# A nanobody against a Rhodococcus MarR regulator

Our target is a MarR family winged helix-turn-helix transcriptional regulator from Rhodococcus: MQLLDIHHRLGLEHRTLTRTIDSALRRHGLTHAKFEILDALVSATTAMAIVPLATKLQRHWTTTSSTVERLEAQGLVTRNKNPDNRRQSLVETTARGRAVYSAAQQSLLTLIESP

We start from this nanobody: QVQLQESGGGLVQAGGSLRLSCAASGSTFSYFSMGWYRQAPGKEREFVAGIYWFGVTRYADSVKGRFTISRDNAKNTVYLQMNSLKPEDTAVYYCAVILVLGGLRLSFNIDAVNYWGQGTQVTVSS

Modelled complex:
Amino acid sequence: MQLLDIHHRLGLEHRTLTRTIDSALRRHGLTHAKFEILDALVSATTAMAIVPLATKLQRHWTTTSSTVERLEAQGLVTRNKNPDNRRQSLVETTARGRAVYSAAQQSLLTLIESP
Amino acid sequence: QVQLQESGGGLVQAGGSLRLSCAASGSTFSYFSMGWYRQAPGKEREFVAGIYWFGVTRYADSVKGRFTISRDNAKNTVYLQMNSLKPEDTAVYYCAVILVLGGLRLSFNIDAVNYWGQGTQVTVSS
């Protein structure tokens, strides 16, 4: 019973938190979806293919692929052929992408720790 | 909805190392922060280390430089690497999930914890 009650409250607060996060991220040229991808790539410390990345984020691969394309257009990630499977592209962050991610982390920290 | 399973505790000599693991189920990307807490016999449970859902870490002063918290999002797992262990580190170590509720202020205060693991014993002999 307590876990179900917390789950419901988390759902309501999750939507409010999502809006607040999206507002803070917009200042860095990011959406929540873009930040999720950068966070996943930085956390993995290695390049990832689109389908494993989408699976990790519980998103459809087509949505993930579109977001990666936008990130690539911003210069925040690159896509390179997998040397072991030329039909597969691997995604990894650029130096600029890691810098934008770090700045976004700091903005989120400031937001969350503000009274 | 979030279930926590700790592992990695045990008996170790002073100066040694242990790595604790905590596997979480029911979440793959989380607005949850995760942390490690510990409780020695006769003492209050205290904060050890935490990691915000956006990747920033925090440590209790007594463990800074010796302990490192990290996460592996692919495995939904957080880790506590404990180096240079001292007898004073002897305690039951608990994994915890902390939600951002009611005003969005993150806190590693024990009262903010929403889910606890069952704990794993760490014993450091002199």

Residues are numbered sequentially along each chain, not by an antibody scheme. Every structure and binding outcome here comes from computation, not experiment.

The nanobody sits mainly on the target's helices. In CDR1, Y31 lies against the target's L17, I21 and H32. In CDR2, Y52, W53, F54 and V56 cover a largely hydrophobic patch around the target's L108 and L109, while R58 pairs with its E113. CDR3 touches the target's E13 and I112, and framework R71 forms a salt bridge to its D39.

Each mutant is built on and compared with the template, our best design so far. Only an improvement is carried forward.

## The aromatic side chains of CDR1 and CDR2

We begin with F54→L + L99→I. F54 rests on the target's F35, L108, L109 and I112, its backbone hydrogen-bonded to Q105; L99, in CDR3, has no lasting contact. All told, this mutant is predicted to bind more weakly. It has no reliable pose. Losing the ring may be responsible, but we cannot separate the mutations.

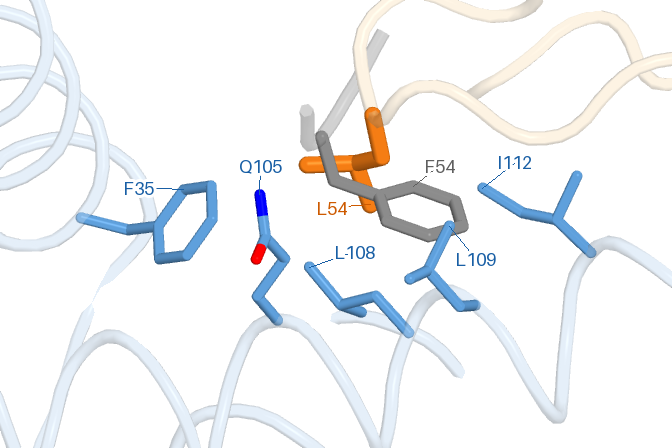
F54→L near the target's F35, L108 and L109, with the old side chain gray, the new one orange and target residues blue. In every panel, a dashed line is a polar contact in that particular model; a bond that most other predictions lack is treated as absent in the text.

F54→Y adds just a hydroxyl to that same ring. We expect the complex to form less readily. Again the placement is uncertain; perhaps the hydrophobic patch has neither room nor a partner for the hydroxyl.

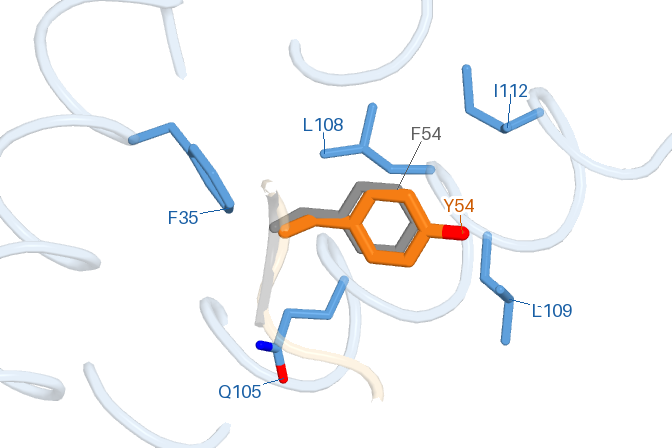
F54→Y overlaid on the template's pose, by the target's F35, L108 and L109.

Next is Y31→R + V100→I. Y31 lines the target's L17 and I21 and hydrogen-bonds to H32, while CDR3's V100 makes no steady contact. This mutant performs worse than the template in prediction. Without a dependable pose, we can only suspect that a flexible, charged arginine replaces the ring poorly.

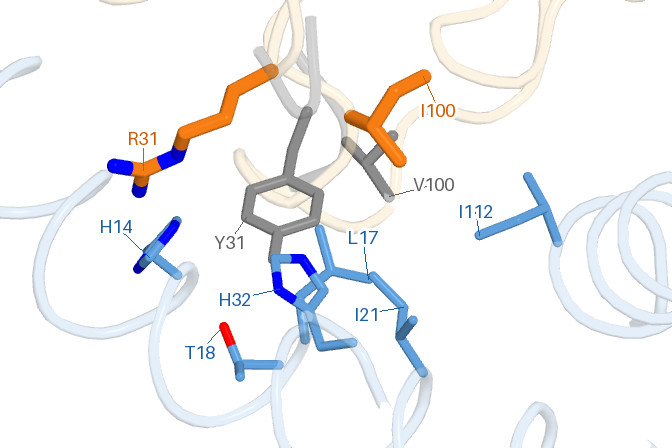
Y31→R + V100→I overlaid on the template's pose, near the target's L17, I21 and H32.

## The CDR3 loop and the rim of CDR2

L106→I alters a CDR3 residue resting on the target's I112. The mutant is predicted to bind more strongly, and becomes the template. The pose shifts, and I106 adds a backbone-to-backbone hydrogen bond with I112. The binder's G102 now bonds to the target's E13, and its L104 meets L111. Isoleucine branches close to the backbone, which may favor the extended shape such pairing needs.

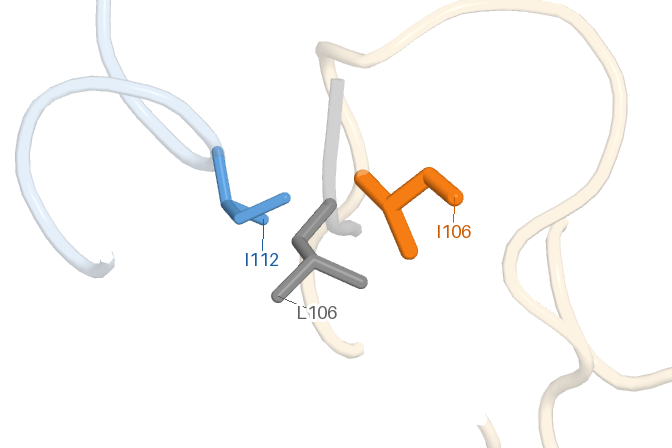
L106→I beside the target's I112.

Now take G55→R + V100→A. G55, in CDR2, only grazes the target's Y101 and Q105; V100 by now leans on its L17. The complex is expected to form far more readily, so both mutations join the template. R55 makes a salt bridge to the target's D39, which R71 relinquishes, and hydrogen-bonds to S43. A100 merely brushes L17, and framework A74 reaches the target's L57. The new charge pair is an attractive explanation, though this mutant cannot apportion credit.

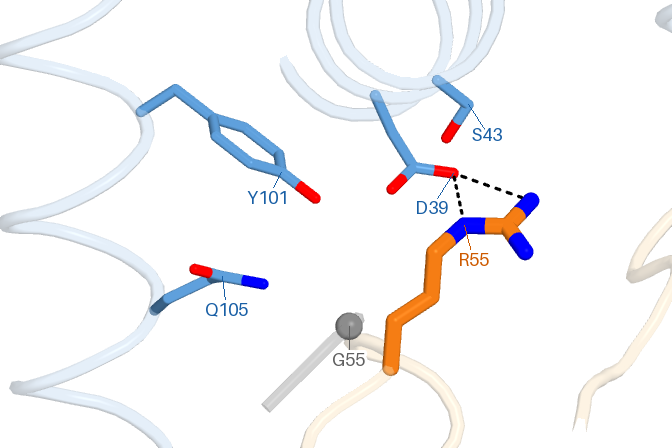
G55→R with the target's D39, S43, Y101 and Q105.

I110→V trims a CDR3 residue with no consistent target contact. Its computed performance is about on par with the template, which we keep. Valine also stays clear of the target, which probably explains the indifference.

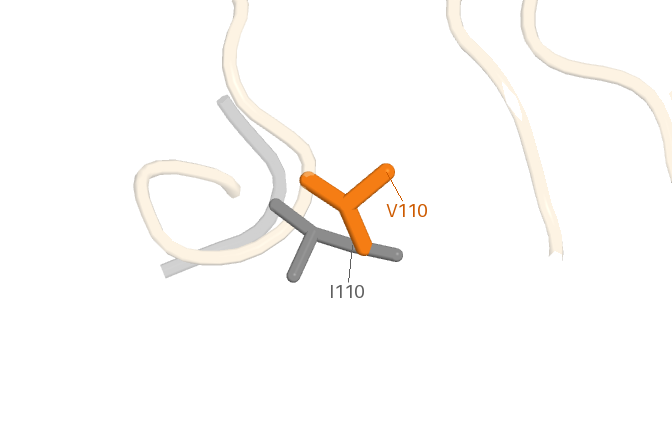
I110→V, with no target residue close enough to draw.

Consider L101→Y + I106→L. L101 sits against the target's L10 and E13; I106 packs against I112 and pairs with the backbone of I112 and S114. Overall, predicted binding is much weaker. Y101 moves to the target's L17, L106 loses both backbone bonds, and G102 lets go of E13. The loop seems to be displaced, by either mutation or both.

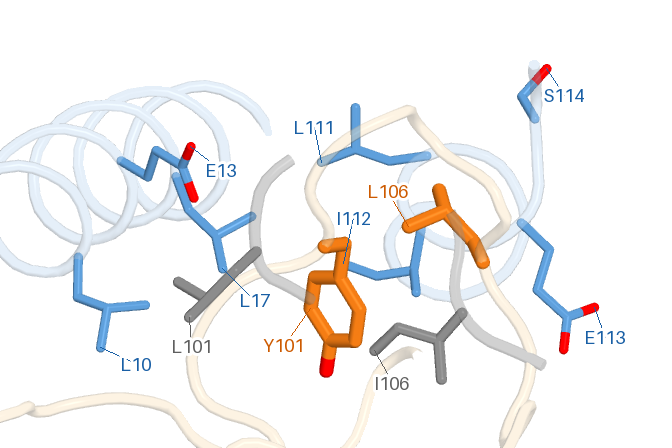
L101→Y + I106→L near the target's L10, E13, L17, I112 and S114.

In L104→I + I106→L, the same reversion accompanies a change to L104, which lies on the target's L17 and T20. The modelled complex forms less readily. I104 finds no stable contact, and L106 keeps its bond to I112 but loses S114. The two isomers are apparently not interchangeable in this loop, though the blame could lie at either position.

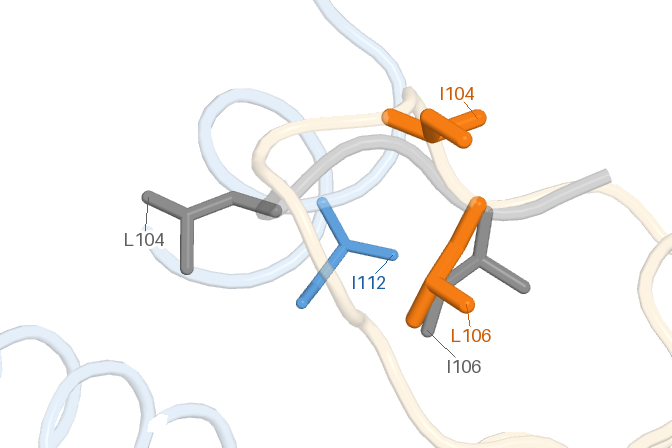
L104→I + I106→L by the target's I112, with the old binder overlaid on the new pose.

## The target's N-terminal helix

Y31→L + L101→R changes two residues facing this helix. Y31 now covers the target's T18, I21 and H32 and hydrogen-bonds to D22 and H32; L101 touches L10 and E13. The mutant fares far worse than the template in prediction. Both replacements only skim the target, and R101 makes no salt bridge despite the nearby E13. Lost packing and lost hydrogen bonds probably both contribute.

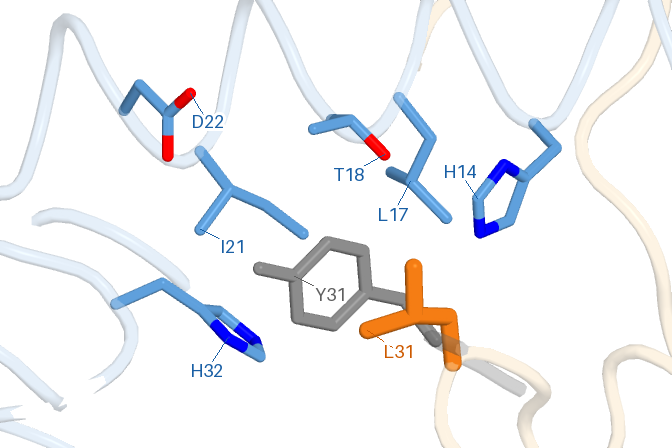
Y31→L among the target's T18, I21, D22 and H32.

## The CDR2 face

F54→Q puts an amide where the ring meets the target's F35, L108 and L109. We predict much weaker binding. No trustworthy pose emerges, and a polar group plausibly suits this greasy surface badly.

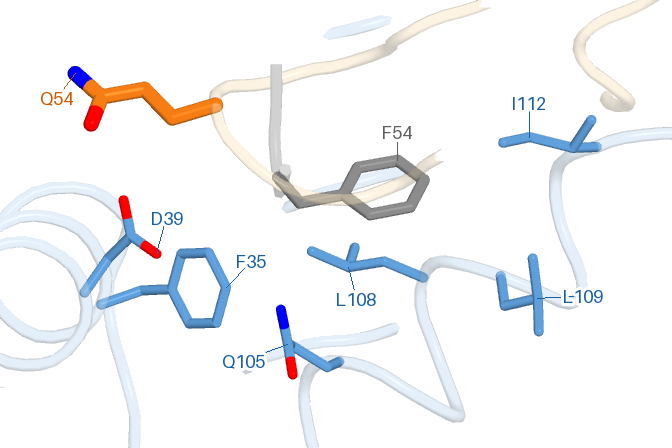
F54→Q by the target's F35, L108 and L109.

F54→H offers those same target residues a different aromatic ring. The complex is expected to form far less readily. Its pose is also unresolved. Histidine is smaller and more polar, so aromaticity alone seems insufficient.

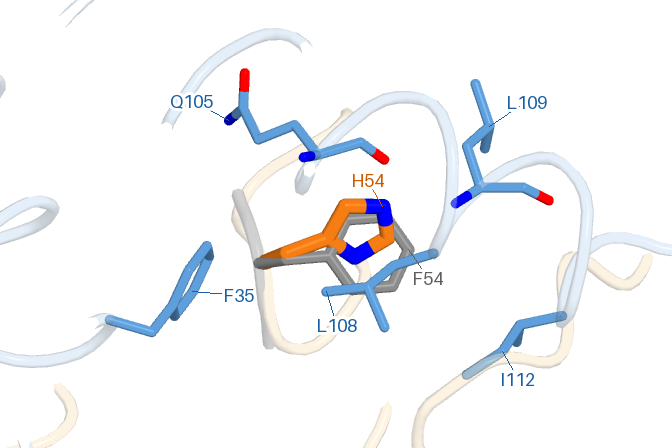
F54→H overlaid on the template's pose, by the target's F35, L108 and L109.

Y52→V + F54→V replaces that ring along with Y52, which contacts the target's L109, I112 and E113 and hydrogen-bonds to E113. Computed performance falls far below the template's. The mutant has no convincing placement, perhaps because two valines cannot cover the same surface.

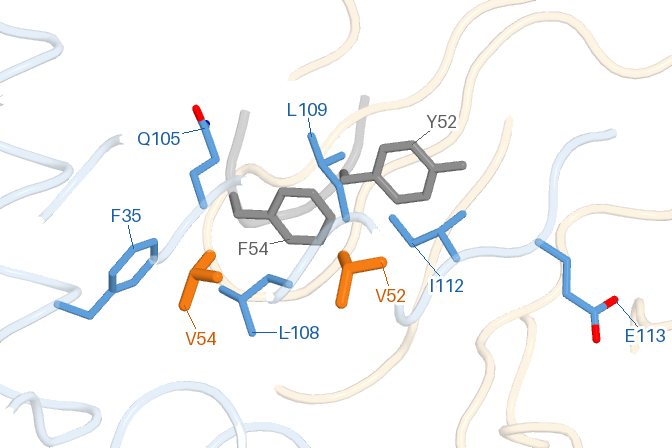
Y52→V + F54→V near the target's F35, L109, I112 and E113.

F54→V alone tests the contact with the target's F35, L108 and L109 while leaving Y52 intact. This mutant is predicted to bind far more weakly. V54 retains the backbone bond to Q105 and touches L108, but loses F35 and L109. Hydrophobicity evidently needs reach as well. Since this mutation is so costly by itself, the previous mutant says little about Y52.

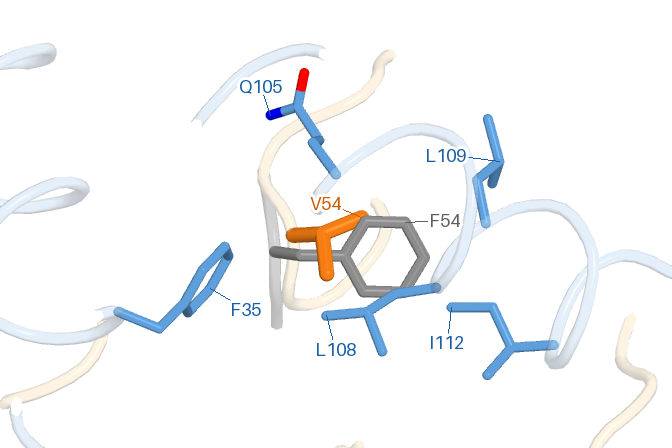
F54→V with the target's F35, Q105, L108 and L109.

V56→W enlarges a side chain lying on the target's L109. We expect the complex to form less readily. Tryptophan still contacts only L109, while the binder's F29 loses the target's L10 and I106 loses its bond to S114. The bulk may nudge the whole nanobody, though the local contacts offer no clear cause.

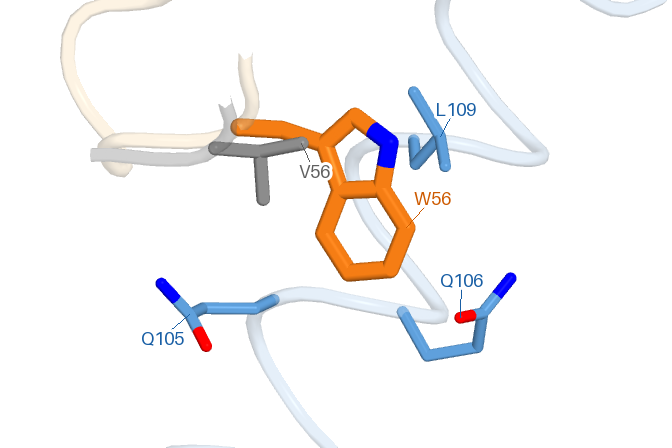
V56→W near the target's Q105, Q106 and L109.

R55→L changes the residue bonded to the target's D39 and S43. In prediction, it performs far worse than the template. Leucine still touches D39 but can form neither the salt bridge nor the hydrogen bond. That argues for arginine's polar tip mattering beyond simply filling space.

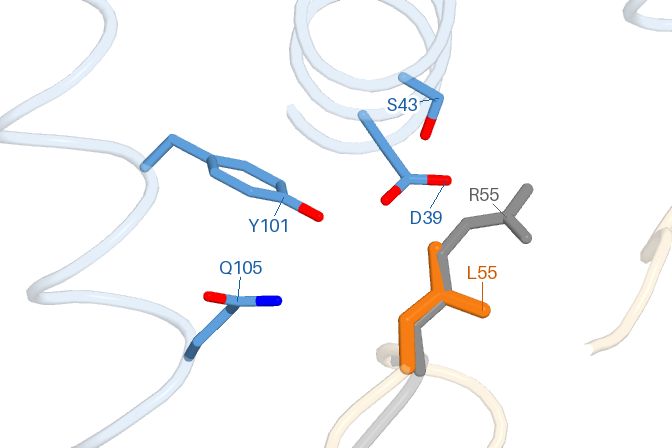
R55→L beside the target's D39 and S43.

## The CDR1 and CDR3 flanks

Y31→V replaces the ring that spans the target's T18, I21 and H32 and bonds to D22 and H32. All told, modelled binding is much weaker. Valine reaches only the target's L17, and both hydrogen bonds disappear. With no accompanying mutation, this suggests the site needs tyrosine's length and hydroxyl.

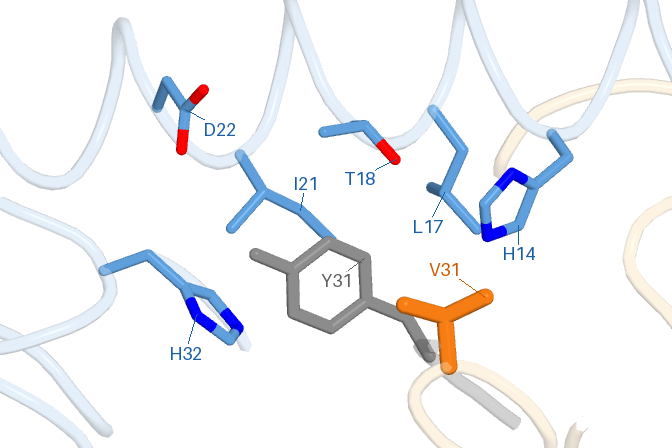
Y31→V near the target's L17, I21, D22 and H32.

I106→L, on its own, changes the residue paired with the backbone of the target's I112 and S114. The complex is predicted to form far less readily. L106 holds I112 but not S114, and the binder's R105 loses its bonds to the backbone of the target's T110 and E113. Isoleucine's branching probably keeps this stretch aligned. The contacts do not explain why the loss was milder alongside L104→I.

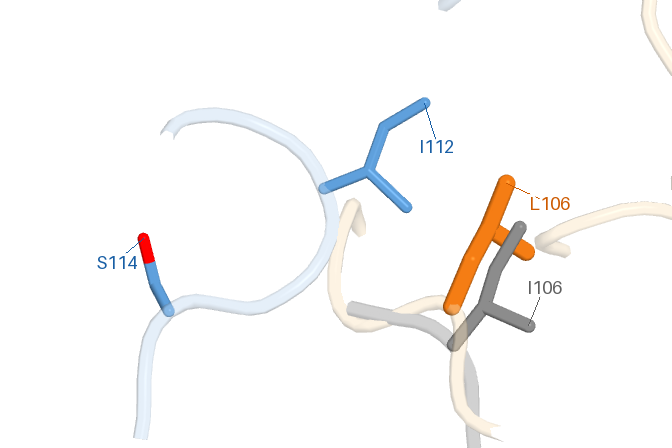
I106→L beside the target's I112 and S114.

## What the target wants

The best design carries G55→R + V100→A + L106→I: QVQLQESGGGLVQAGGSLRLSCAASGSTFSYFSMGWYRQAPGKEREFVAGIYWFRVTRYADSVKGRFTISRDNAKNTVYLQMNSLKPEDTAVYYCAVILALGGLRISFNIDAVNYWGQGTQVTVSS

It is predicted to bind far better than the start, with moderate confidence in the interface.

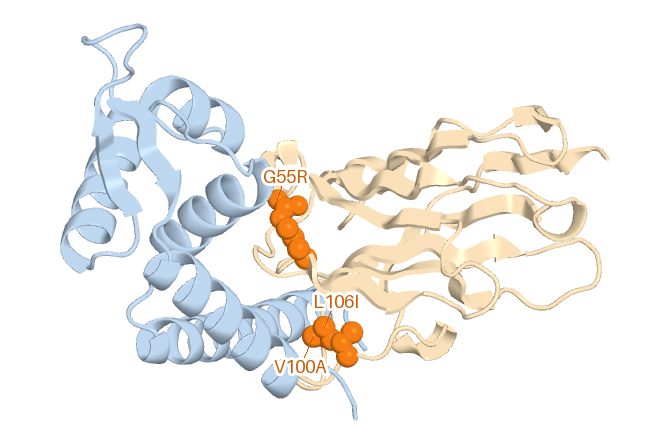
The final complex, with the target pale blue, the binder pale orange and side chains that differ from the start as orange spheres.

The predictions favor phenylalanine at binder position 54, filling the patch formed by the target's F35, L108 and L109. Around it they favor tyrosine at 31 for packing and hydrogen bonds to the target's D22 and H32, arginine at 55 for its D39 and S43, and isoleucine at 106 for backbone pairing with its I112 and S114.

The leucines at binder positions 101 and 104 look worth keeping, as does Y52, although each was changed only alongside another residue. A100's own contribution is unknown, and position 110 tolerates valine. The models discourage smaller or more polar residues at 54, short aliphatic ones at 31, tryptophan at 56, and leucine at 55 or 106.